Scientist: How does a small protein cover nonpolar side chains on a surface that is also studded with acidic ones? That is the problem at this site on an Arc family DNA-binding protein from Stenotrophomonas.

The target sequence is: MSDDGYTRITLRIPDRLHARLSEVAAQTSKSMNAEIIGRLEESFVGDGRKVVFTPDTMSLLLRSRLESLKAMISTLQEEIAAADFDPGVAEGARDELESMQEFATTIRQALFYAVQAKYSGTPIPAEVEHLASDLAQMPF

The starting minibinder, 75 residues long, is: MEEREEAEKIFKELWRKATRKFLKERRDRGINDEFSEKLGKFAARKFFRAMRKVLNGDASSFEFLFKLVEWLLKN

Predicted structure:
Amino acid sequence: MSDDGYTRITLRIPDRLHARLSEVAAQTSKSMNAEIIGRLEESFVGDGRKVVFTPDTMSLLLRSRLESLKAMISTLQEEIAAADFDPGVAEGARDELESMQEFATTIRQALFYAVQAKYSGTPIPAEVEHLASDLAQMPF
Amino acid sequence: MEEREEAEKIFKELWRKATRKFLKERRDRGINDEFSEKLGKFAARKFFRAMRKVLNGDASSFEFLFKLVEWLLKN
Repeated sequence: MSDDGYTRITLRIPDRLHARLSEVAAQTSKSMNAEIIGRLEESFVGDGRKVVFTPDTMSLLLRSRLESLKAMISTLQEEIAAADFDPGVAEGARDELESMQEFATTIRQALFYAVQAKYSGTPIPAEVEHLASDLAQMPF
Repeated sequence: MEEREEAEKIFKELWRKATRKFLKERRDRGINDEFSEKLGKFAARKFFRAMRKVLNGDASSFEFLFKLVEWLLKN
């Protein structure tokens, strides 16, 4: 039995699924094993069986996303300040900035609920878990 | 000109289809809350700004656009 945290199993899979996994693994320069493990991990994060966040892991994720969003807000504010009176560009950038600031408030509210759950010992609200799960996969 | 307009139509349609699927799947799961709405609004603004950058010649935003669509389709 291995002590490196891996268990060896043998699976029988349909030929069509094998071909699909092989194609994707080749396209991403991954081994077949890595592709399969990644998809299984994603399925546990998915809709029907969620990864269980503790208040601490939830807070860490939300703080990380909030910091990323703050950096994007700062960058966009600098772009707006540097704009050379191109109204179409400036208007779109201000609309995006407003959306970012609103979402930052949303993340702060979710973070408050995660911290509150930690100190009160109550379960994390479902809507906060759904947001965190979505953010964990979001490419920003 | 017509290439730019056609590309814009394709990106908008991809976003519309992905958004519809995303909202349907969340509704089917009983997720109907303010956080989902705010996330959707934020994601839409990021998408459309990146789309404009691509249309104005910043090809580095292509990968970001497709990643957002993939993210919507997975959720």

Colleague: The structures are predictions, and every statement about binding is inferred from them, with nothing measured. The binder's second helix sets F35, L39 and F42 against largely nonpolar target residues, while its K41, K46 and R49 pair with glutamates. Its third helix, carrying W71, lies against the target's C-terminal tail.

Scientist: What happens with D to N at position 33 and K to Q at position 67?

Colleague: Predicted binding is essentially unchanged. In the binder's loop, D33 has no stable partner and N33 only grazes target E127. On the third helix, Q67 rests against target P139 as lysine does, so that contact seems not to need a charge. The starting design remains the current lead.

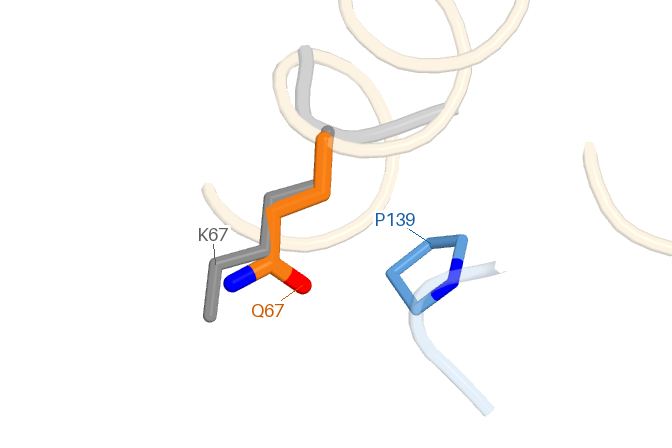
K to Q at position 67 beside target P139, with the old side chain gray, the new one orange and the target blue. Only one of the repeated predictions is pictured each time, with dashes for its possible hydrogen bonds; the description keeps to bonds found in a majority of the models.

Scientist: And E to L at position 37 with L to V at position 39, both on the second helix?

Colleague: The modelled interface improves greatly, and this mutant becomes the current lead. Neither residue at 37 engages the target. L39 touches target F103, L131, D134 and M138, whereas V39 keeps only F103 and D134, and binder D33 gains a hydrogen bond to target H130. A shorter side chain may let the binder settle differently, but neither swap can be credited alone.

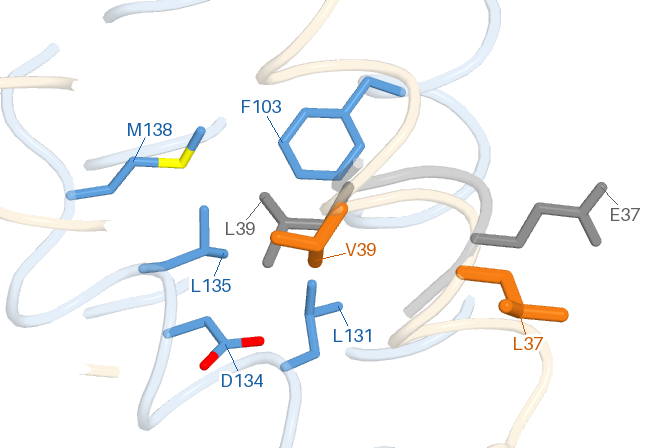
L to V at position 39 and E to L at position 37, with target F103, L131, D134, L135 and M138.

Scientist: What about R to K at position 26, I to E at position 31, R to K at position 45 and K to R at position 46?

Colleague: Predicted binding is improved, so all four join the current lead. K26 on the first helix keeps the salt bridge to target D134, and loop residue 31 still meets target H130. On the second helix, K45 retains target S99 and adds a salt bridge to D95, while R46 preserves the pairing with target E96 and also reaches M72. Those additions could explain the gain, though no swap is isolated.

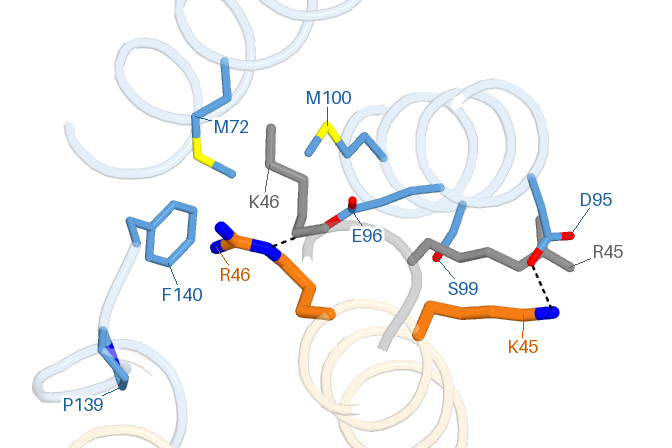
K to R at position 46 and R to K at position 45, with target residues including M72, D95, E96 and S99.

Scientist: How does K to A at position 38 fare?

Colleague: This mutant is expected to be a stronger binder and becomes the current lead. The lysine, on the second helix, lies against target T106; alanine meets F103 instead. A methyl group plausibly fits beside that aromatic ring better than a long, charged chain does.

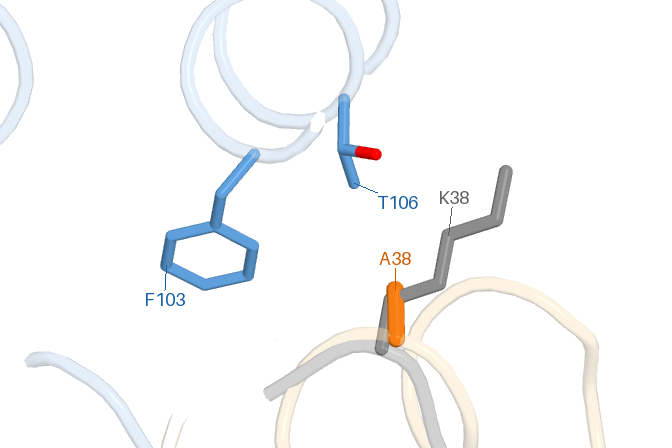
K to A at position 38, with target F103 and T106.

Scientist: Suppose we combine S to I at position 36 with W to F at position 71.

Colleague: The predicted effect is negative. I36 leans on target H130, which serine only brushes. F71 keeps tryptophan's contacts with target D134, Q137, M138 and P139, but has no ring NH to donate a hydrogen bond to the D134 backbone. Binder K41 also loses its salt bridge to target E102. Either swap could be responsible, and neither is kept.

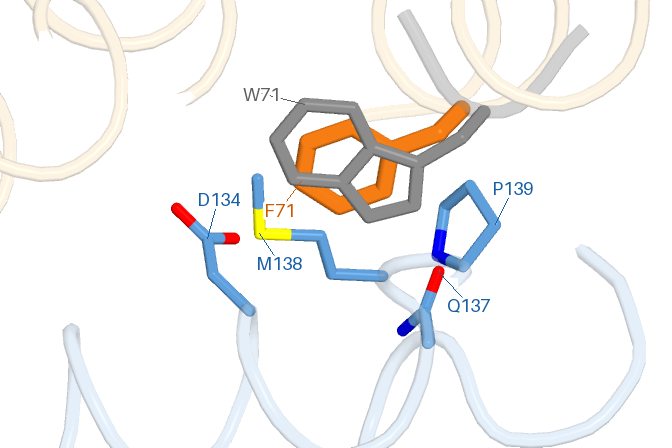
W to F at position 71, with target D134, Q137, M138 and P139.

Scientist: And S to I at position 36 alone?

Colleague: Predicted binding is reduced. Serine's light touch on target H130 gives way to no lasting contact, while binder F35 loses target Y113 and V39 loses target D134. A bulky, branched residue near the start of the second helix may disturb how its neighbours sit. Serine stays.

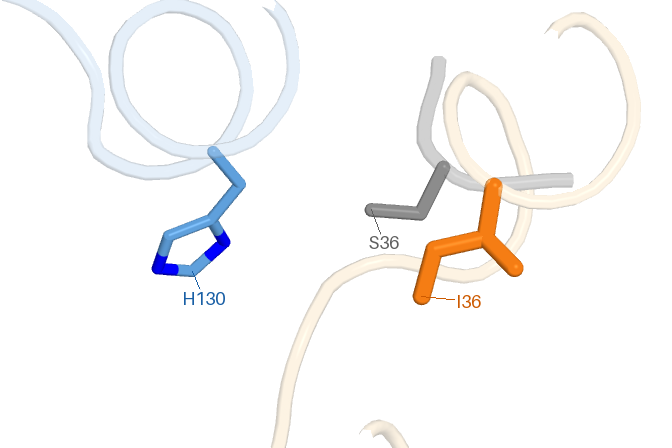
S to I at position 36, with target H130.

Scientist: What of F to Y at position 22 with W to F at position 71?

Colleague: The modelled interface deteriorates. Y22 on the first helix forms a hydrogen bond to target D134, where phenylalanine has no regular contact, while F71 again lacks the bond to that residue's backbone. The new bond may not compensate for the old one, or the tyrosine may carry its own cost.

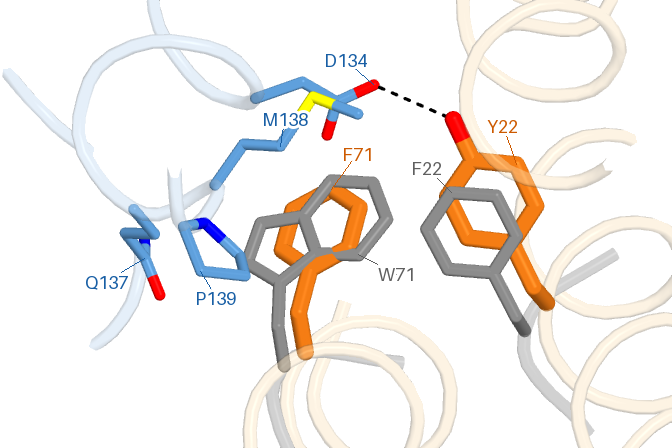
W to F at position 71 and F to Y at position 22, with target D134, Q137, M138 and P139.

Scientist: What does E to Y at position 31 do?

Colleague: It gives what is expected to be a weaker binder. Both side chains lie against target H130, and tyrosine removes a negative charge close to target D134, which would ordinarily seem helpful. The contacts don't explain this result. The current lead keeps E31.

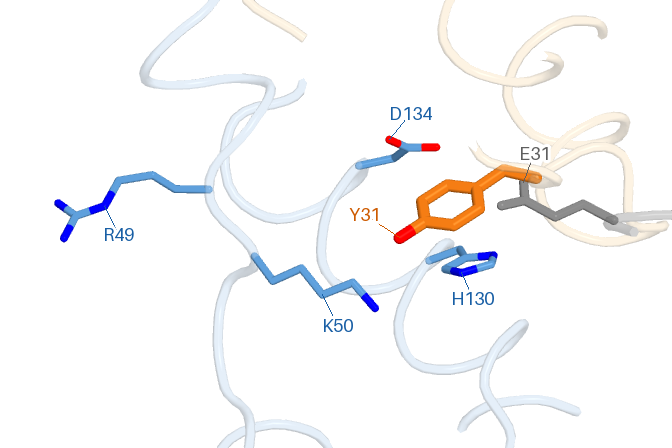
E to Y at position 31, with target residues including H130 and D134.

Scientist: And V to T at position 39?

Colleague: Here the predicted effect is negative. Threonine keeps valine's partners, adds target L135 and M138, and hydrogen bonds to D134. Binder S36 replaces D33 in bonding to target H130, and K41 loses target E102. The two side chains are similar in shape, so the cost may lie in putting a hydroxyl among nonpolar groups, despite the extra contacts.

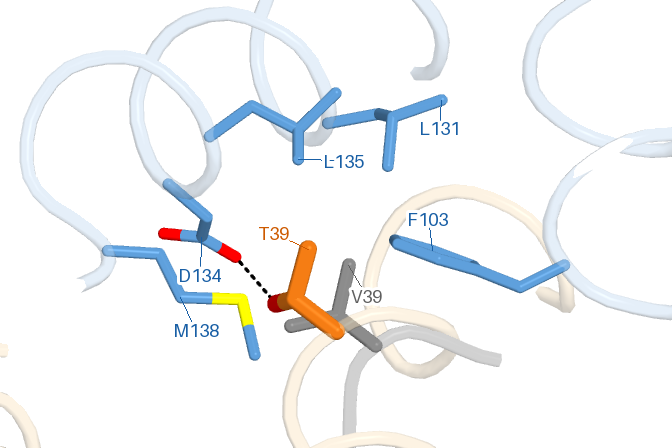
V to T at position 39, with target F103, L131, D134, L135 and M138.

Scientist: How about F to N at position 42 together with W to L at position 71?

Colleague: Predicted binding is sharply reduced. F42 spans target L69, M100, F103 and M138, but asparagine reaches only F103. L71 holds on to target Q137 and M138 while giving up P139 and D134, including the backbone hydrogen bond. Removing both large rings probably leaves nonpolar surface poorly covered, though their shares can't be separated.

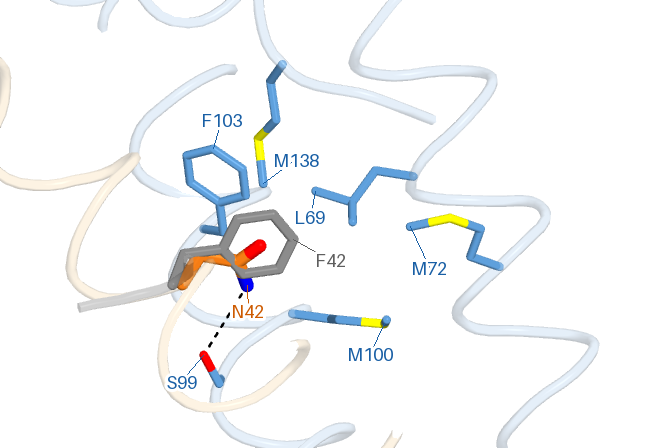
F to N at position 42, with target residues including L69, M100, F103 and M138.

Scientist: Take D to E at position 33, F to Y at position 42, K to R at position 45 and L to A at position 68. What follows?

Colleague: The modelled interface deteriorates badly, and the binder shifts on the target. E33 loses aspartate's contacts with target E127 and H130, and R45 loses the salt bridge to target D95. Y42 keeps phenylalanine's partners and adds target F140, while A68 on the third helix trades target P139 for F140. With so much rearranged, no single swap can be blamed.

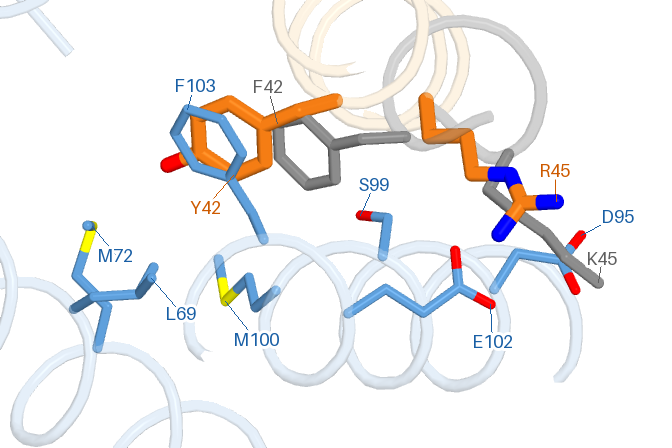
F to Y at position 42 and K to R at position 45, with target residues including L69, D95, S99, M100 and F103.

Scientist: And F to Y at position 35 with W to F at position 71?

Colleague: This mutant is expected to be a weaker binder than the current lead. Y35 gains a hydrogen bond to target Q109 but loses A110 and Y113, so a hydroxyl may pull the ring away from its nonpolar seat. F71 once more lacks the backbone bond to target D134. That recurring loss suggests tryptophan matters, although it is never swapped alone.

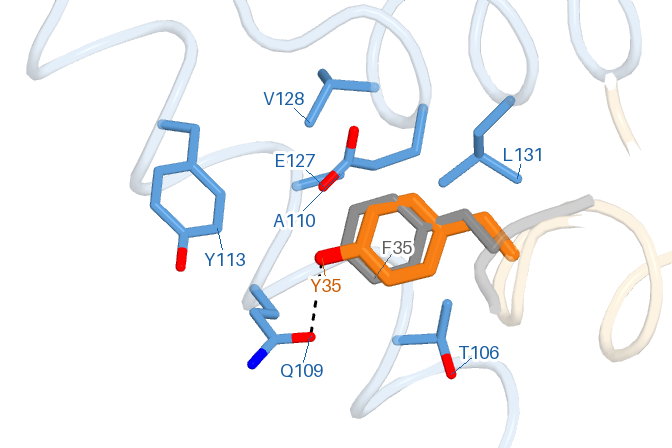
F to Y at position 35, with target residues including Q109, A110, Y113 and L131.

Scientist: What about E to V at position 31, D to N at position 33, F to Y at position 35 and S to T at position 36?

Colleague: Together they have a negative predicted effect. V31 still meets target H130, but N33 only skims E127 and H130, and T36 has no stable partner. Y35 again bonds to target Q109 and loses Y113. Unlike the starting design, the current lead has a D33 hydrogen bond to lose, so asparagine may cost more here.

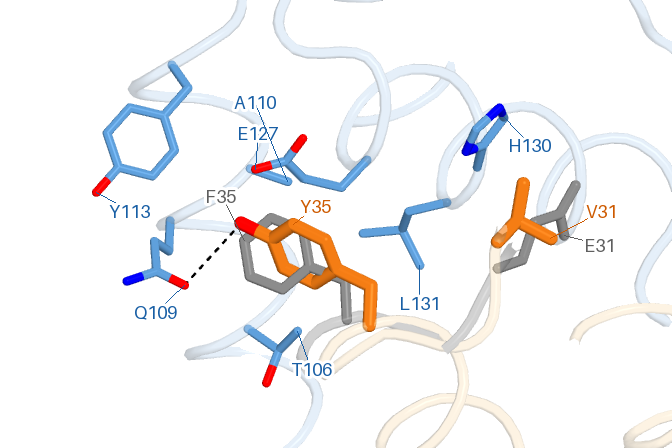
F to Y at position 35 and E to V at position 31, with target residues including Q109, Y113, E127 and H130.

Scientist: What comes of F to E at position 42?

Colleague: Predicted binding is greatly reduced. Of phenylalanine's nonpolar partners, glutamate retains only target F103. The binder moves, and its K41 and K45 lose their salt bridges to target E102 and D95. A carboxylate is costly to strip of water, which probably makes it a poor match for this hydrophobic patch.

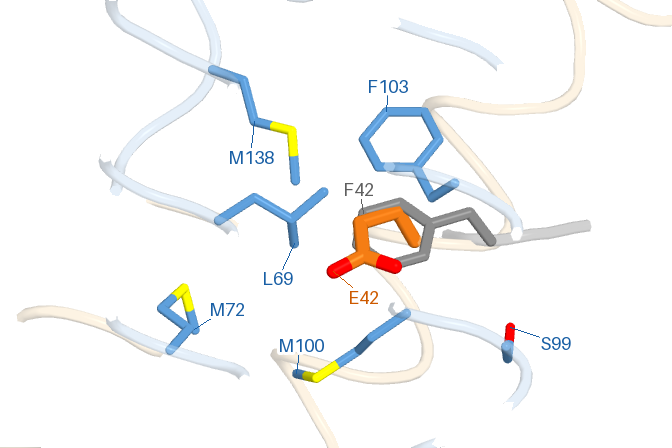
F to E at position 42, with target residues including L69, M100, F103 and M138.

Scientist: And K to R at position 41 with A to F at position 43, on the second helix?

Colleague: The modelled interface deteriorates. R41 keeps the positive charge but loses the salt bridge to target E102, merely brushing S99. F43 presses against target M138, which alanine hardly reaches. The lost pairing may outweigh that packing, or the ring may be too bulky.

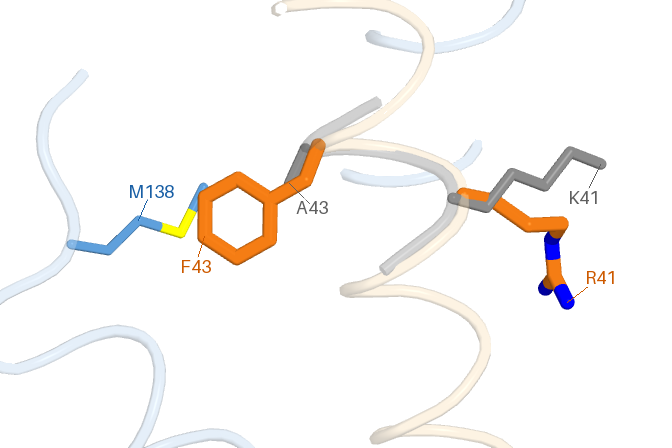
A to F at position 43 and K to R at position 41, with target M138.

Scientist: What happens with E to L at position 3 and D to S at position 33?

Colleague: A weaker binder is expected. Position 3, on the first helix, has no steady contact either way. S33 loses the hydrogen bond to target H130 and scarcely reaches E127, and binder F35 loses target Q109. A loosened loop is the likelier cause, though the swaps are not separated.

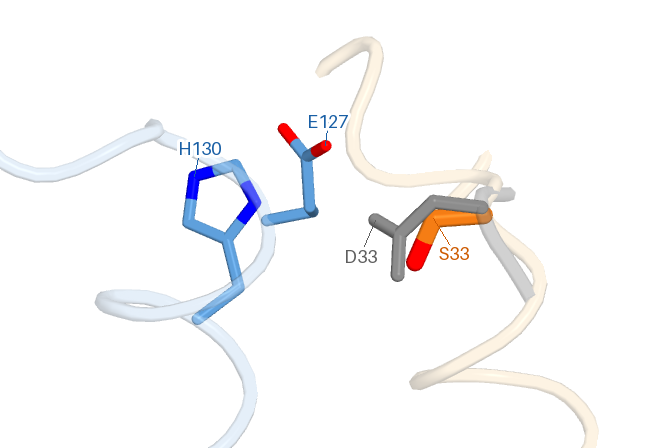
D to S at position 33, with target E127 and H130.

Scientist: Which design comes out best overall?

Colleague: The mutant that adds K to A at position 38, also carrying K26, E31, L37, V39, K45 and R46. Its predicted binding is greatly improved over the start, and its interface is modelled with confidence.

Its sequence is: MEEREEAEKIFKELWRKATRKFLKEKRDRGENDEFSLAVGKFAAKRFFRAMRKVLNGDASSFEFLFKLVEWLLKN

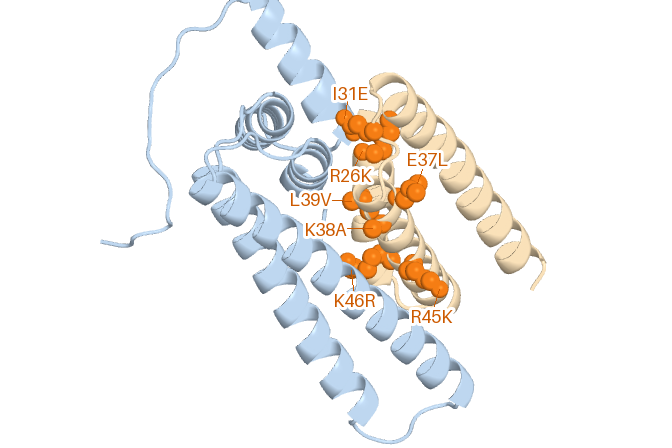
The whole final complex, with the target pale blue, the binder pale orange and the side chains that differ from the start as orange spheres.

Scientist: So what does this target want from a binder?

Colleague: The predictions favor aromatic anchors: F42 on target L69, M100, F103 and M138; F35 among target A110, Y113, V128 and L131; and W71 along the tail, bonding to the target's D134 backbone, with binder F64 and L68 covering P139. Only position 42 among these has a lone swap to support it.

Beside target F103, they favor small nonpolar residues, A38 and V39. Around that core, binder K26, K41 and K45 pair with target D134, E102 and D95 respectively, and R46 and R49 with target E96. In the binder's loop, E31 and D33 meet target H130.

They argue against a negative charge at 42, a hydroxyl at 39, isoleucine at 36 and tyrosine at 31. Less certainly, because those swaps come in groups, they disfavor tyrosine at 35, asparagine or tyrosine at 42, and replacing D33 or W71. An extra hydrogen bond or contact does not by itself improve predicted binding.